# Mutating an antibody against a Cro/C1-type DNA-binding domain

The target is a bacterial Cro/C1-type HTH DNA-binding domain-containing protein: MTDVVALRKCIEDSGMTMVFISNKTGMLRETLYNRLSDKKSDFKASEIIKLSDVLGLSNKERDAIFFANESELNSRTEDEAKEVV

The starting antibody Fv, numbered sequentially along each chain, is: VH: QVQLPESGPRLVKPSETLSLTCSVSGESISDGVEEWTWIRQHPGKGLEWIGNINYFGNPDYSPSLKTRLTISIDTSKNQFYLRLNSATAADTAVYYCARDDQIIDDDDSDGGVILVWGQGTTVTVSS VL: DIVMTQSPLSLPVTPGEPASISCRSSQSLLANNGNNFFDWYLQKPGQSPQLLIYLGSRRFSGVPDRFSGSGSGTYFTLKISRVEAEDVGVYYCMQGVFNPLTFGQGTKVEIK

Predicted starting complex, target first:
Amino acid sequence: MTDVVALRKCIEDSGMTMVFISNKTGMLRETLYNRLSDKKSDFKASEIIKLSDVLGLSNKERDAIFFANESELNSRTEDEAKEVV
Amino acid sequence: QVQLPESGPRLVKPSETLSLTCSVSGESISDGVEEWTWIRQHPGKGLEWIGNINYFGNPDYSPSLKTRLTISIDTSKNQFYLRLNSATAADTAVYYCARDDQIIDDDDSDGGVILVWGQGTTVTVSS
Amino acid sequence: DIVMTQSPLSLPVTPGEPASISCRSSQSLLANNGNNFFDWYLQKPGQSPQLLIYLGSRRFSGVPDRFSGSGSGTYFTLKISRVEAEDVGVYYCMQGVFNPLTFGQGTKVEIK
């Protein structure tokens, strides 16, 4: 499962615009936003590779973000939902 | 068609909060993934991006203003807002709200542009 | 922040003659797919800015053919093949790669 809270933070920390990430990954900006809004997001393998390359993720960072365990993910995504509201 | 009128107090005293509203007409804020943007223009100067807020309510702020800045959205009122705390004379400017659009060309290229602009409102920060 | 530097800052013109404005970015705006995340805007007197050129060279719908954008990477040019009276105003370049989005200082085009 994807840790969308951690992924949004990586994107924010990069300083890149969503339109630039969209262009570099080949994912439409709408697709990116839909993936990032889904607490149980299901990224394709090709999307994970391209996002990891654009964001400069190590293998450990990639695995922590895109293959998070359910217990850790539920705790983090609930905290993010409270902050966004 | 789409219009973005800005509203709010035109005179703000130093140290007070500058608050503006952008009222979106001609479309629903919740219909797409556009980003809703604030830009300002100091007297006799160029354009400065302040920040935006996306469909999910997540803002992104200019680093120079981030500690004082709040951008928020109310989809039920079809409005988005700017709050700039601890105003100073340096915050005197024309403030624009705008829509940041995605353009997809025939070759499937993805272009992001600031396509729709409000008419602008002058805010003066003075004693 | 990416610094955008325009030249000239003031451009007096005679109607019917060509005009050219340049913009240099402190970093490359070129993506791997060949697109440049670079726009030109025009702010006519008393009006809000309006889009002219996006992705470095693409004219937005309704923009007259006399406007053309060129350049890549760190150096971009807007050309007006024959200036008309309605073309007066301040022209701004903008980069779209990194937040904060940044504009050039503006080039004021006016009838001399």
């Amino acid at each position: 499962m994807t840790d969308v809270v951690a992924l949004r933070k990586c994107i924010e920390d990069s300083g890149m615009t969503m339109v630039f990430i969209s262009n570099k990954t080949g994912m439409l900006r709408e697709t990116l936003y839909n993936r990032l809004s889904d607490k149980k997001s299901d990224f394709k393998a090709s999307e994970i590779i391209k996002l990891s390359d654009v964001l400069g993720l190590s293998n450990k960072e990639r695995d922590a973000i895109f293959f998070a365990n359910e217990s850790e993910l539920n705790s983090r995504t609930e905290d993010e939902a409270k902050e966004v509201v | 068609q789409v219009q973005l009128p800005e509203s709010g107090p035109r005179l703000v005293k130093p140290s007070e909060t500058l608050s503006l509203t952008c009222s979106v007409s001609g479309e629903s804020i919740s219909d797409g993934v556009e980003e809703w943007t604030w830009i300002r223009q100091h007297p006799g100067k160029g354009l400065e991006w302040i920040g935006n807020i996306n469909y999910f309510g997540n803002p992104d702020y200019s680093p120079s203003l981030k500690t004082r800045l709040t951008i928020s959205i109310d989809t039920s009122k079809n409005q988005f807002y700017l709050r700039l705390n601890s105003a100073t004379a340096a915050d005197t400017a024309v403030y624009y709200c705008a829509r940041d659009d995605q353009i997809i060309d025939d070759d499937d290229s993805d272009g992001g542009v600031i396509l729709v602009w409000g008419q602008g409102t002058t805010v003066t920060v003075s004693s | 922040d990416i610094v955008m530097t325009q030249s000239p800052l003031s451009l007096p013109v005679t109607p019917g003659e060509p005009a050219s404005i340049s913009c240099r970015s402190s970093q490359s705006l070129l993506a791997n797919n060949g697109n440049n995340f670079f726009d030109w805007y025009l702010q006519k007197p008393g009006q809000s800015p309006q889009l002219l050129i996006y992705l470095g060279s693409r004219r937005f719908s309704g923009v007259p053919d006399r406007f053309s954008g060129s350049g890549s990477g760190t150096y971009f040019t807007l050309k007006i093949s024959r200036v008309e009276a309605e073309d007066v105003g301040v022209y701004y370049c903008m980069q779209g790669v990194f937040n904060p989005l940044t504009f050039g200082q503006g080039t004021k085009v006016e009838i001399k």

Every structure and binding verdict here is a prediction from a modeled interface, not a measurement.

Mutant 1. What happens with F to N at heavy position 56 and N to Y at heavy 58 (both CDR-H2), plus N to V at light 32 (CDR-L1)? Result: predicted affinity is lower. Heavy Y58 gains packing on target R8, M18 and Y33, but heavy N56 gives up the ring's packing on target Y33 and S37. Light V32 loses the hydrogen bond and packing with target K24. The losses seem to outweigh the gain.

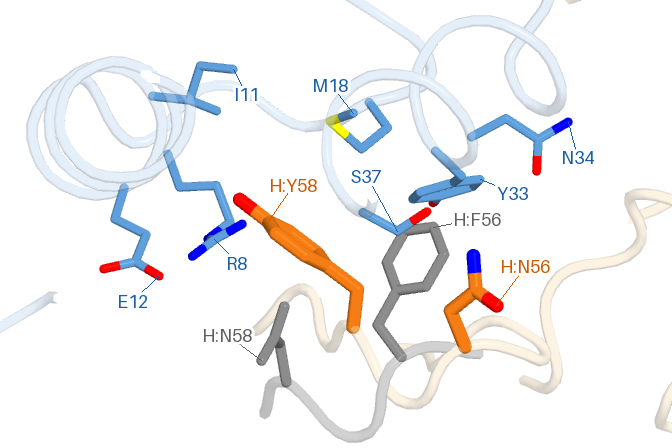
Heavy F56N and N58Y near target R8, Y33 and S37, with old side chains gray, new ones orange and target residues blue. Each close-up shows one of several predicted models, with close polar atoms joined by dashes; only those that persist from model to model count as bonds in the text.

Mutant 2. How about E to L at heavy 35 (CDR-H1), I to L at heavy 104 (CDR-H3) and F to Y at light 98 (CDR-L3)? Result: the mutant comes out far behind in the prediction, with no reliable pose. Leucine cannot make heavy E35's hydrogen bond to target Y33, a plausible cost. Heavy I104 only grazed target L28, while light F98 packed on target G15 and M16.

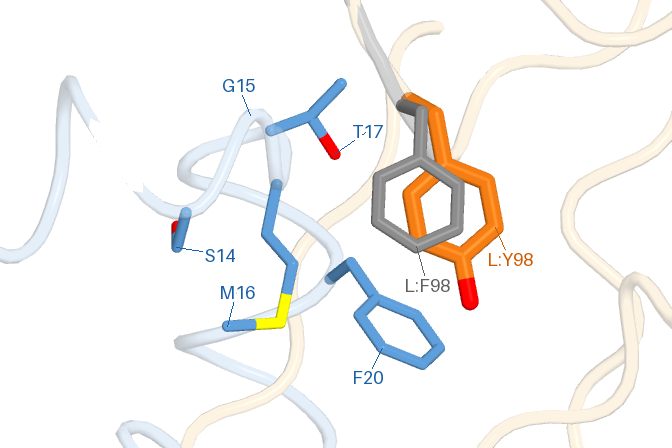
Light F98Y overlaid on the baseline pose, near target G15 and M16.

Mutant 3. What if CDR-H3 takes D to E at heavy 100, Q to R at 102 and G to Y at 112? Result: it is far inferior by the score, and its placement is uncertain. Heavy Q102 rested against target R29, so an arginine there may meet charge repulsion. Heavy D100 and G112 only brushed target R29 and V19, respectively.

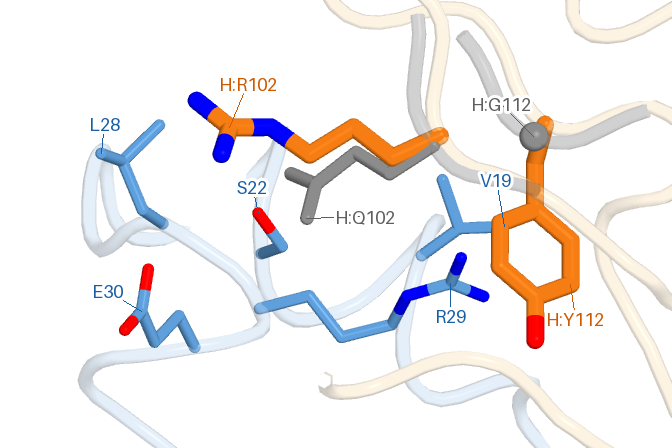
Heavy Q102R and G112Y overlaid on the baseline pose, near target V19 and R29.

Mutant 4. How do N to Q at heavy 58, N to L at light 33 (CDR-L1) and V to N at light 97 (CDR-L3) fare? Result: this one falls behind in the prediction. Heavy 58 still just skims target R8. Light N97 keeps the backbone pairing with target T17 and the packing on target F20, adding another bond to T17. Light L33, however, loses the hydrogen bond to target N23, which may contribute.

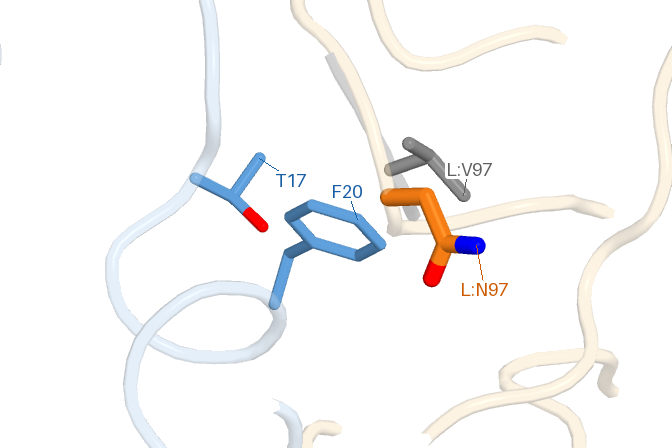
Light V97N beside target T17 and F20.

Mutant 5. What comes of D to E at heavy 100, G to Y at heavy 112 and A to Y at light 31 (CDR-L1)? Result: predicted affinity is much lower, and no convincing complex emerges. Light A31 lightly touched target F20, N23 and K24, and heavy G112 skimmed target V19. Two large rings in place of tiny residues could crowd the interface.

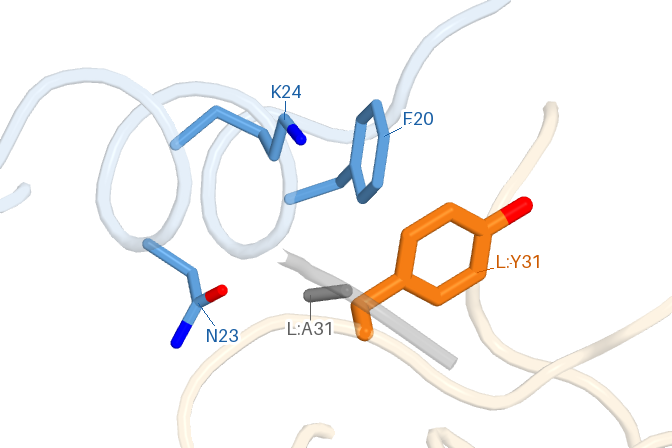
Light A31Y with target F20, N23 and K24.

Mutant 6. And D to G at heavy 100, G to K at heavy 112 and F to A at light 98? Result: by the score it is greatly inferior, without a dependable pose. Alanine removes the ring that covered target G15 and M16, lysine brings a charge near hydrophobic target V19, and glycine deletes an acid near target R29. Any of these could matter.

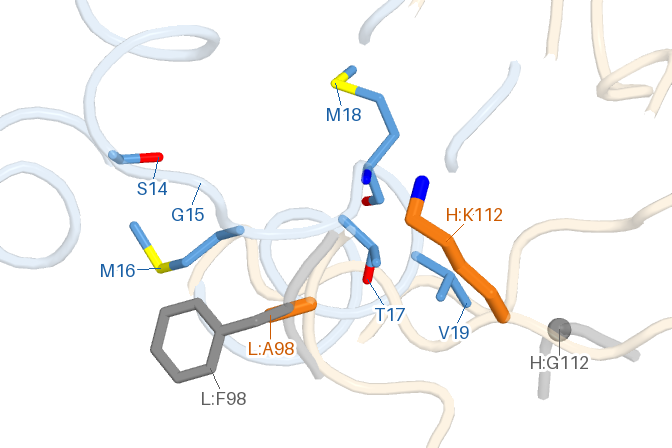
Light F98A and heavy G112K overlaid on the baseline pose, near target G15, M16 and V19.

Mutant 7. What about E to W at heavy 35, D to E at heavy 100 and A to Y at light 31? Result: it lands far behind in the prediction, again lacking a trustworthy pose. Like leucine earlier, tryptophan removes the carboxylate that bonded to target Y33. The other two mutations have only appeared in poorly scoring combinations, so blame cannot be divided.

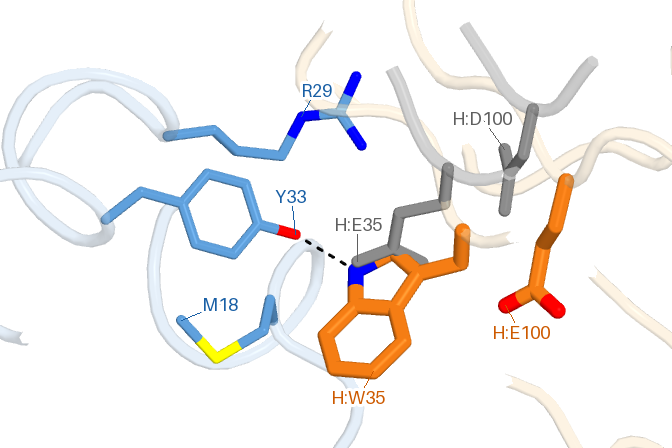
Heavy E35W and D100E with target M18, R29 and Y33.

Mutant 8. Where do N to A at heavy 54 (CDR-H2), N to Y at heavy 58 and F to M at light 98 lead? Result: the mutant comes out ahead in the prediction, and all three mutations join the baseline. Heavy Y58 packs on target R8, which asparagine hardly reached. Flexible, hydrophobic light M98 preserves the packing on target G15 and M16. Heavy A54 eases off target Y33, while heavy E35 now packs there and light A31 settles against target F20. The extra packing may explain the gain.

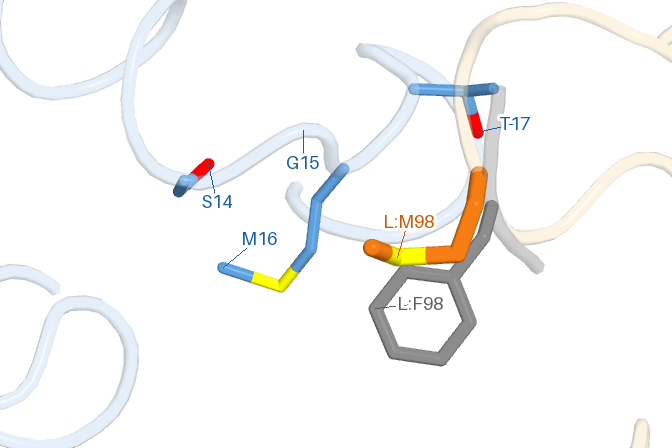
Light F98M beside target S14, G15, M16 and T17.

Mutant 9. On this baseline, what do F to N at heavy 56, D to E at heavy 110 (CDR-H3) and G to L at heavy 112 do? Result: predicted affinity is higher, and all three are carried forward. Heavy N56 trades packing on target R8, Y33, L36 and S37 for hydrogen bonds to S37 and the Y33 backbone. It made neither in mutant 1, so context seems to matter. Heavy L112 packs on target T17 and V19, a surface glycine left largely uncovered. Heavy E110 bonds to the backbone of target N23, giving up V19 packing and a salt bridge to target R29. Heavy E35 now pairs with that arginine.

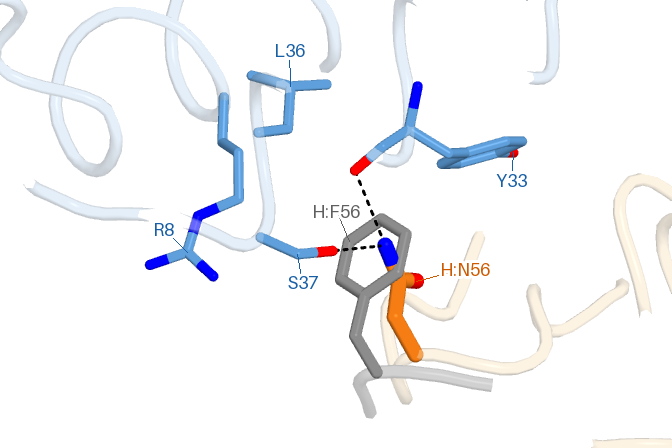
Heavy F56N with target R8, Y33, L36 and S37.

Mutant 10. What follows from D to Q at heavy 100, L to M at heavy 112 and N to S at light 35 (CDR-L1)? Result: the score marks it as far inferior. In the current baseline, heavy D100 makes a salt bridge and a backbone hydrogen bond with target R29; glutamine makes neither. Heavy Q102 also loses its bonds to target S22 and the R29 backbone, though it gains another to R29. Heavy M112 still packs on target T17 and V19, and light 35 loses only a faint touch on target N23. The disturbance around R29 may be responsible.

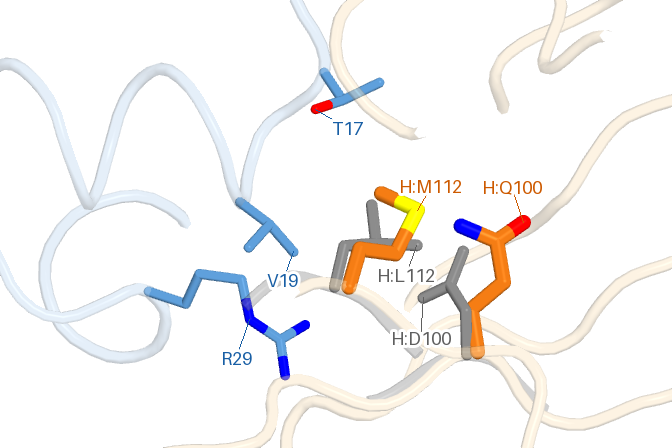
Heavy L112M and D100Q with target T17, V19 and R29.

Mutant 11. How does the design take E to L at heavy 34 (CDR-H1), D to N at heavy 100 and N to I at light 35? Result: predicted affinity is about unchanged, and the baseline stays. Heavy 34 and light 35 were marginal contacts. Heavy N100 loses both links to target R29, so that salt bridge alone cannot explain mutant 10. New packing by heavy V33, Y58 and E110, on target R29, M18 and V19 respectively, may compensate.

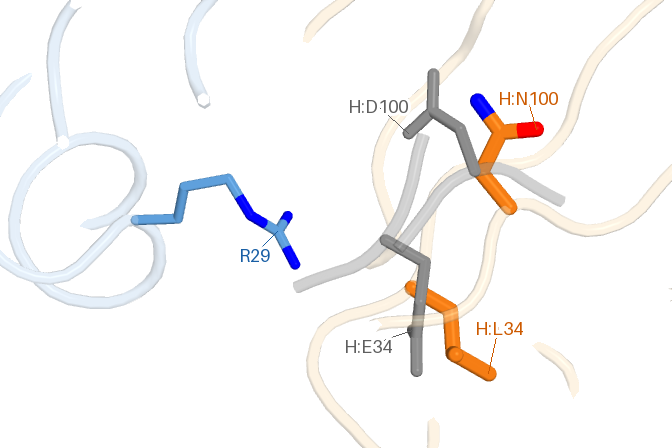
Heavy D100N and E34L near target R29.

Mutant 12. What is the effect of D to E at heavy 100, L to W at heavy 112 and N to D at light 99 (CDR-L3)? Result: it trails far behind in the prediction, with no settled pose. Tryptophan may be too bulky for leucine's spot on target T17 and V19, and the longer glutamate may fit poorly at target R29. Light N99 bound target G15 backbone to backbone, which aspartate could in principle retain.

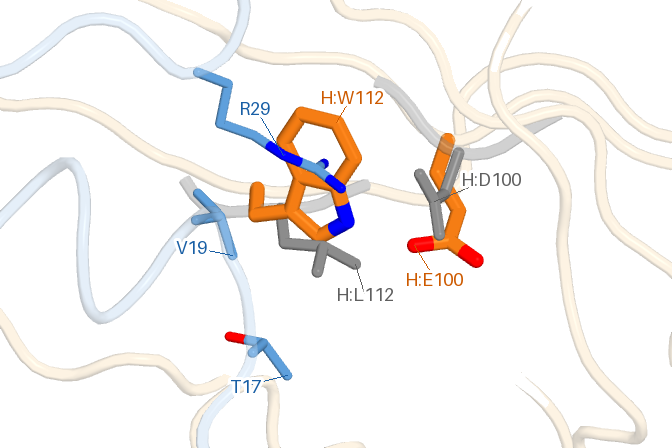
Heavy L112W and D100E with target T17, V19 and R29.

Mutant 13. What if Y to R at heavy 55 (CDR-H2) and Y to R at heavy 58 accompany G to D at light 96 (CDR-L3)? Result: predicted affinity is far lower, and the binding mode is unresolved. The tyrosines supplied a hydrogen bond to target N34 and packing on target R8 and Y33. Arginine near R8 risks repulsion, and aspartate may crowd the spot where light G96's backbone bonded to target T17.

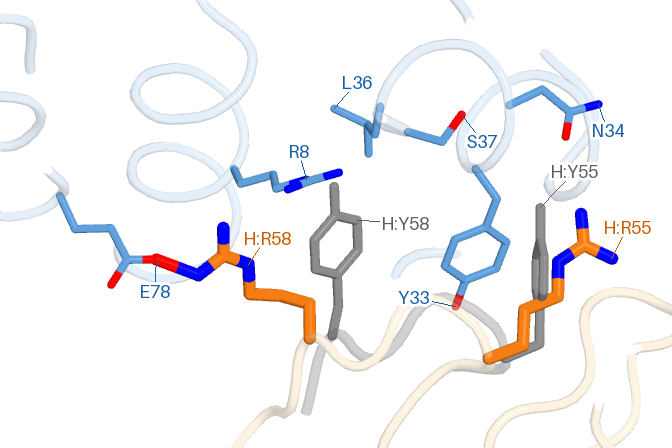
Heavy Y58R and Y55R with target R8, Y33 and N34.

Mutant 14. How do N to S at heavy 56, D to Y at heavy 101 (CDR-H3) and N to G at light 99 compare? Result: the trio is markedly inferior by the score. Heavy S56 loses both hydrogen bonds to target Y33 and S37, perhaps because serine is too short. Heavy 101 still only grazes target R29, and light G99 keeps the backbone bond to target G15. Other contacts with target R29, F20 and N23 also disappear.

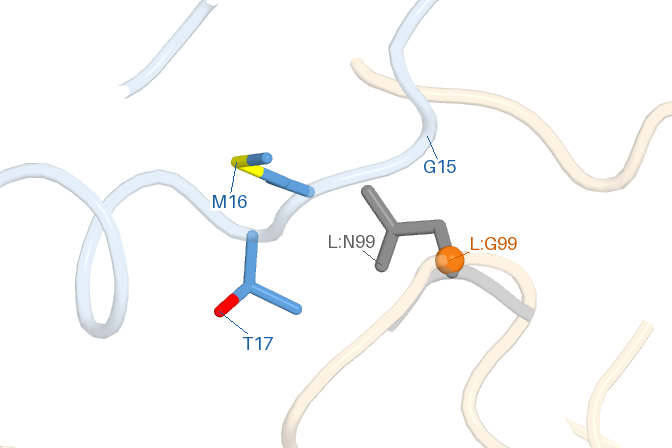
Light N99G beside target G15, M16 and T17.

Mutant 15. What do V to F at heavy 33 (CDR-H1), Q to L at heavy 102 and F to L at light 37 (CDR-L1) bring? Result: the prediction puts this mutant far behind. Heavy F33 adds packing on target Y33, but heavy L102 cannot make glutamine's hydrogen bonds to target S22 and the R29 backbone. Light L37 no longer reaches target N23, and heavy E35 loses its salt bridge to R29. New contacts elsewhere apparently do not make up for this.

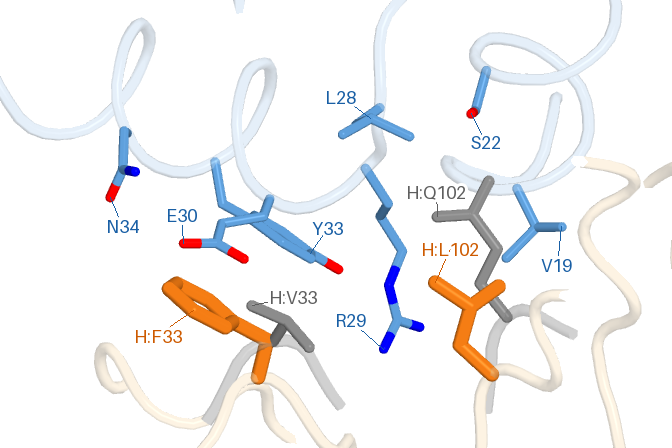
Heavy V33F and Q102L with target V19, S22, R29, E30 and Y33.

Mutant 16. What about Q to L at heavy 102, N to S at light 32 and G to R at light 96? Result: predicted affinity is much lower, and the pose is unreliable. Leucine again removes the amide that bonded to target S22 and R29. Serine may not reproduce light N32's contacts with target N23 and K24, while arginine may crowd target T17.

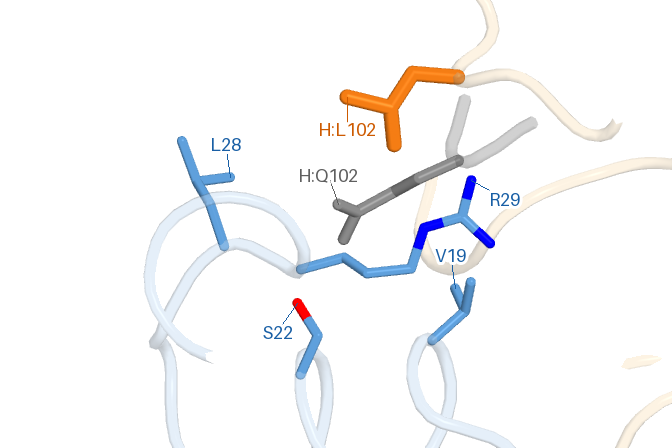
Heavy Q102L overlaid on the baseline pose, near target V19, S22 and R29.

The best design overall is mutant 9, far ahead of the start in the prediction and with a confidently modeled interface. It carries heavy N54A, F56N, N58Y, D110E and G112L, plus light F98M: VH: QVQLPESGPRLVKPSETLSLTCSVSGESISDGVEEWTWIRQHPGKGLEWIGNIAYNGYPDYSPSLKTRLTISIDTSKNQFYLRLNSATAADTAVYYCARDDQIIDDDDSEGLVILVWGQGTTVTVSS VL: DIVMTQSPLSLPVTPGEPASISCRSSQSLLANNGNNFFDWYLQKPGQSPQLLIYLGSRRFSGVPDRFSGSGSGTYFTLKISRVEAEDVGVYYCMQGVMNPLTFGQGTKVEIK

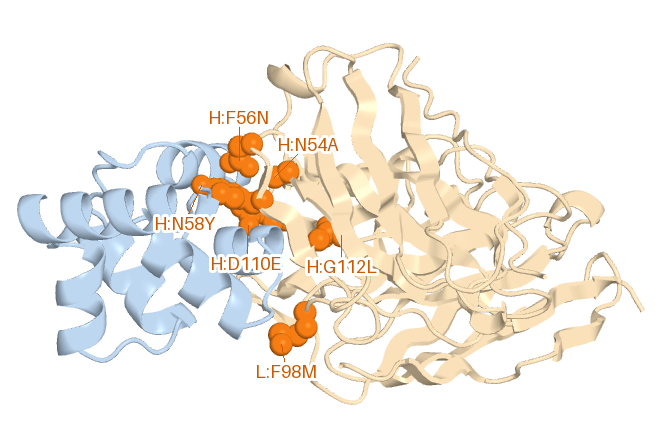
The final complex, with the target pale blue, the binder pale orange and side chains that differ from the start as orange spheres.

So what does this target want? Mutations always came in threes, so single-position preferences are inferences. Around target R29 and S22, the predictions favor an acid at heavy 35 and glutamine at heavy 102. Aspartate suits heavy 100, though asparagine was tolerated in one combination. Along target Y33, N34 and S37, they favor hydrogen bonding from heavy E35, Y55 and N56, with heavy Y58 packing on target R8 and Y33.

The patch around target T17, V19 and F20 appears to suit leucine at heavy 112, phenylalanine at light 37 and small residues at light 31 and 96. The backbone of light 96, 97 and 99 grips the target's G15 to T17 loop, with methionine or phenylalanine at light 98 packing alongside. Light N32 holds target N23 and K24.

The predictions disfavor combinations that put large rings at heavy 112 or light 31, lengthen heavy 100, place arginine near target R8 or R29, or swap hydrogen-bonding side chains at heavy 35, heavy 102 or light 32 for hydrophobic ones.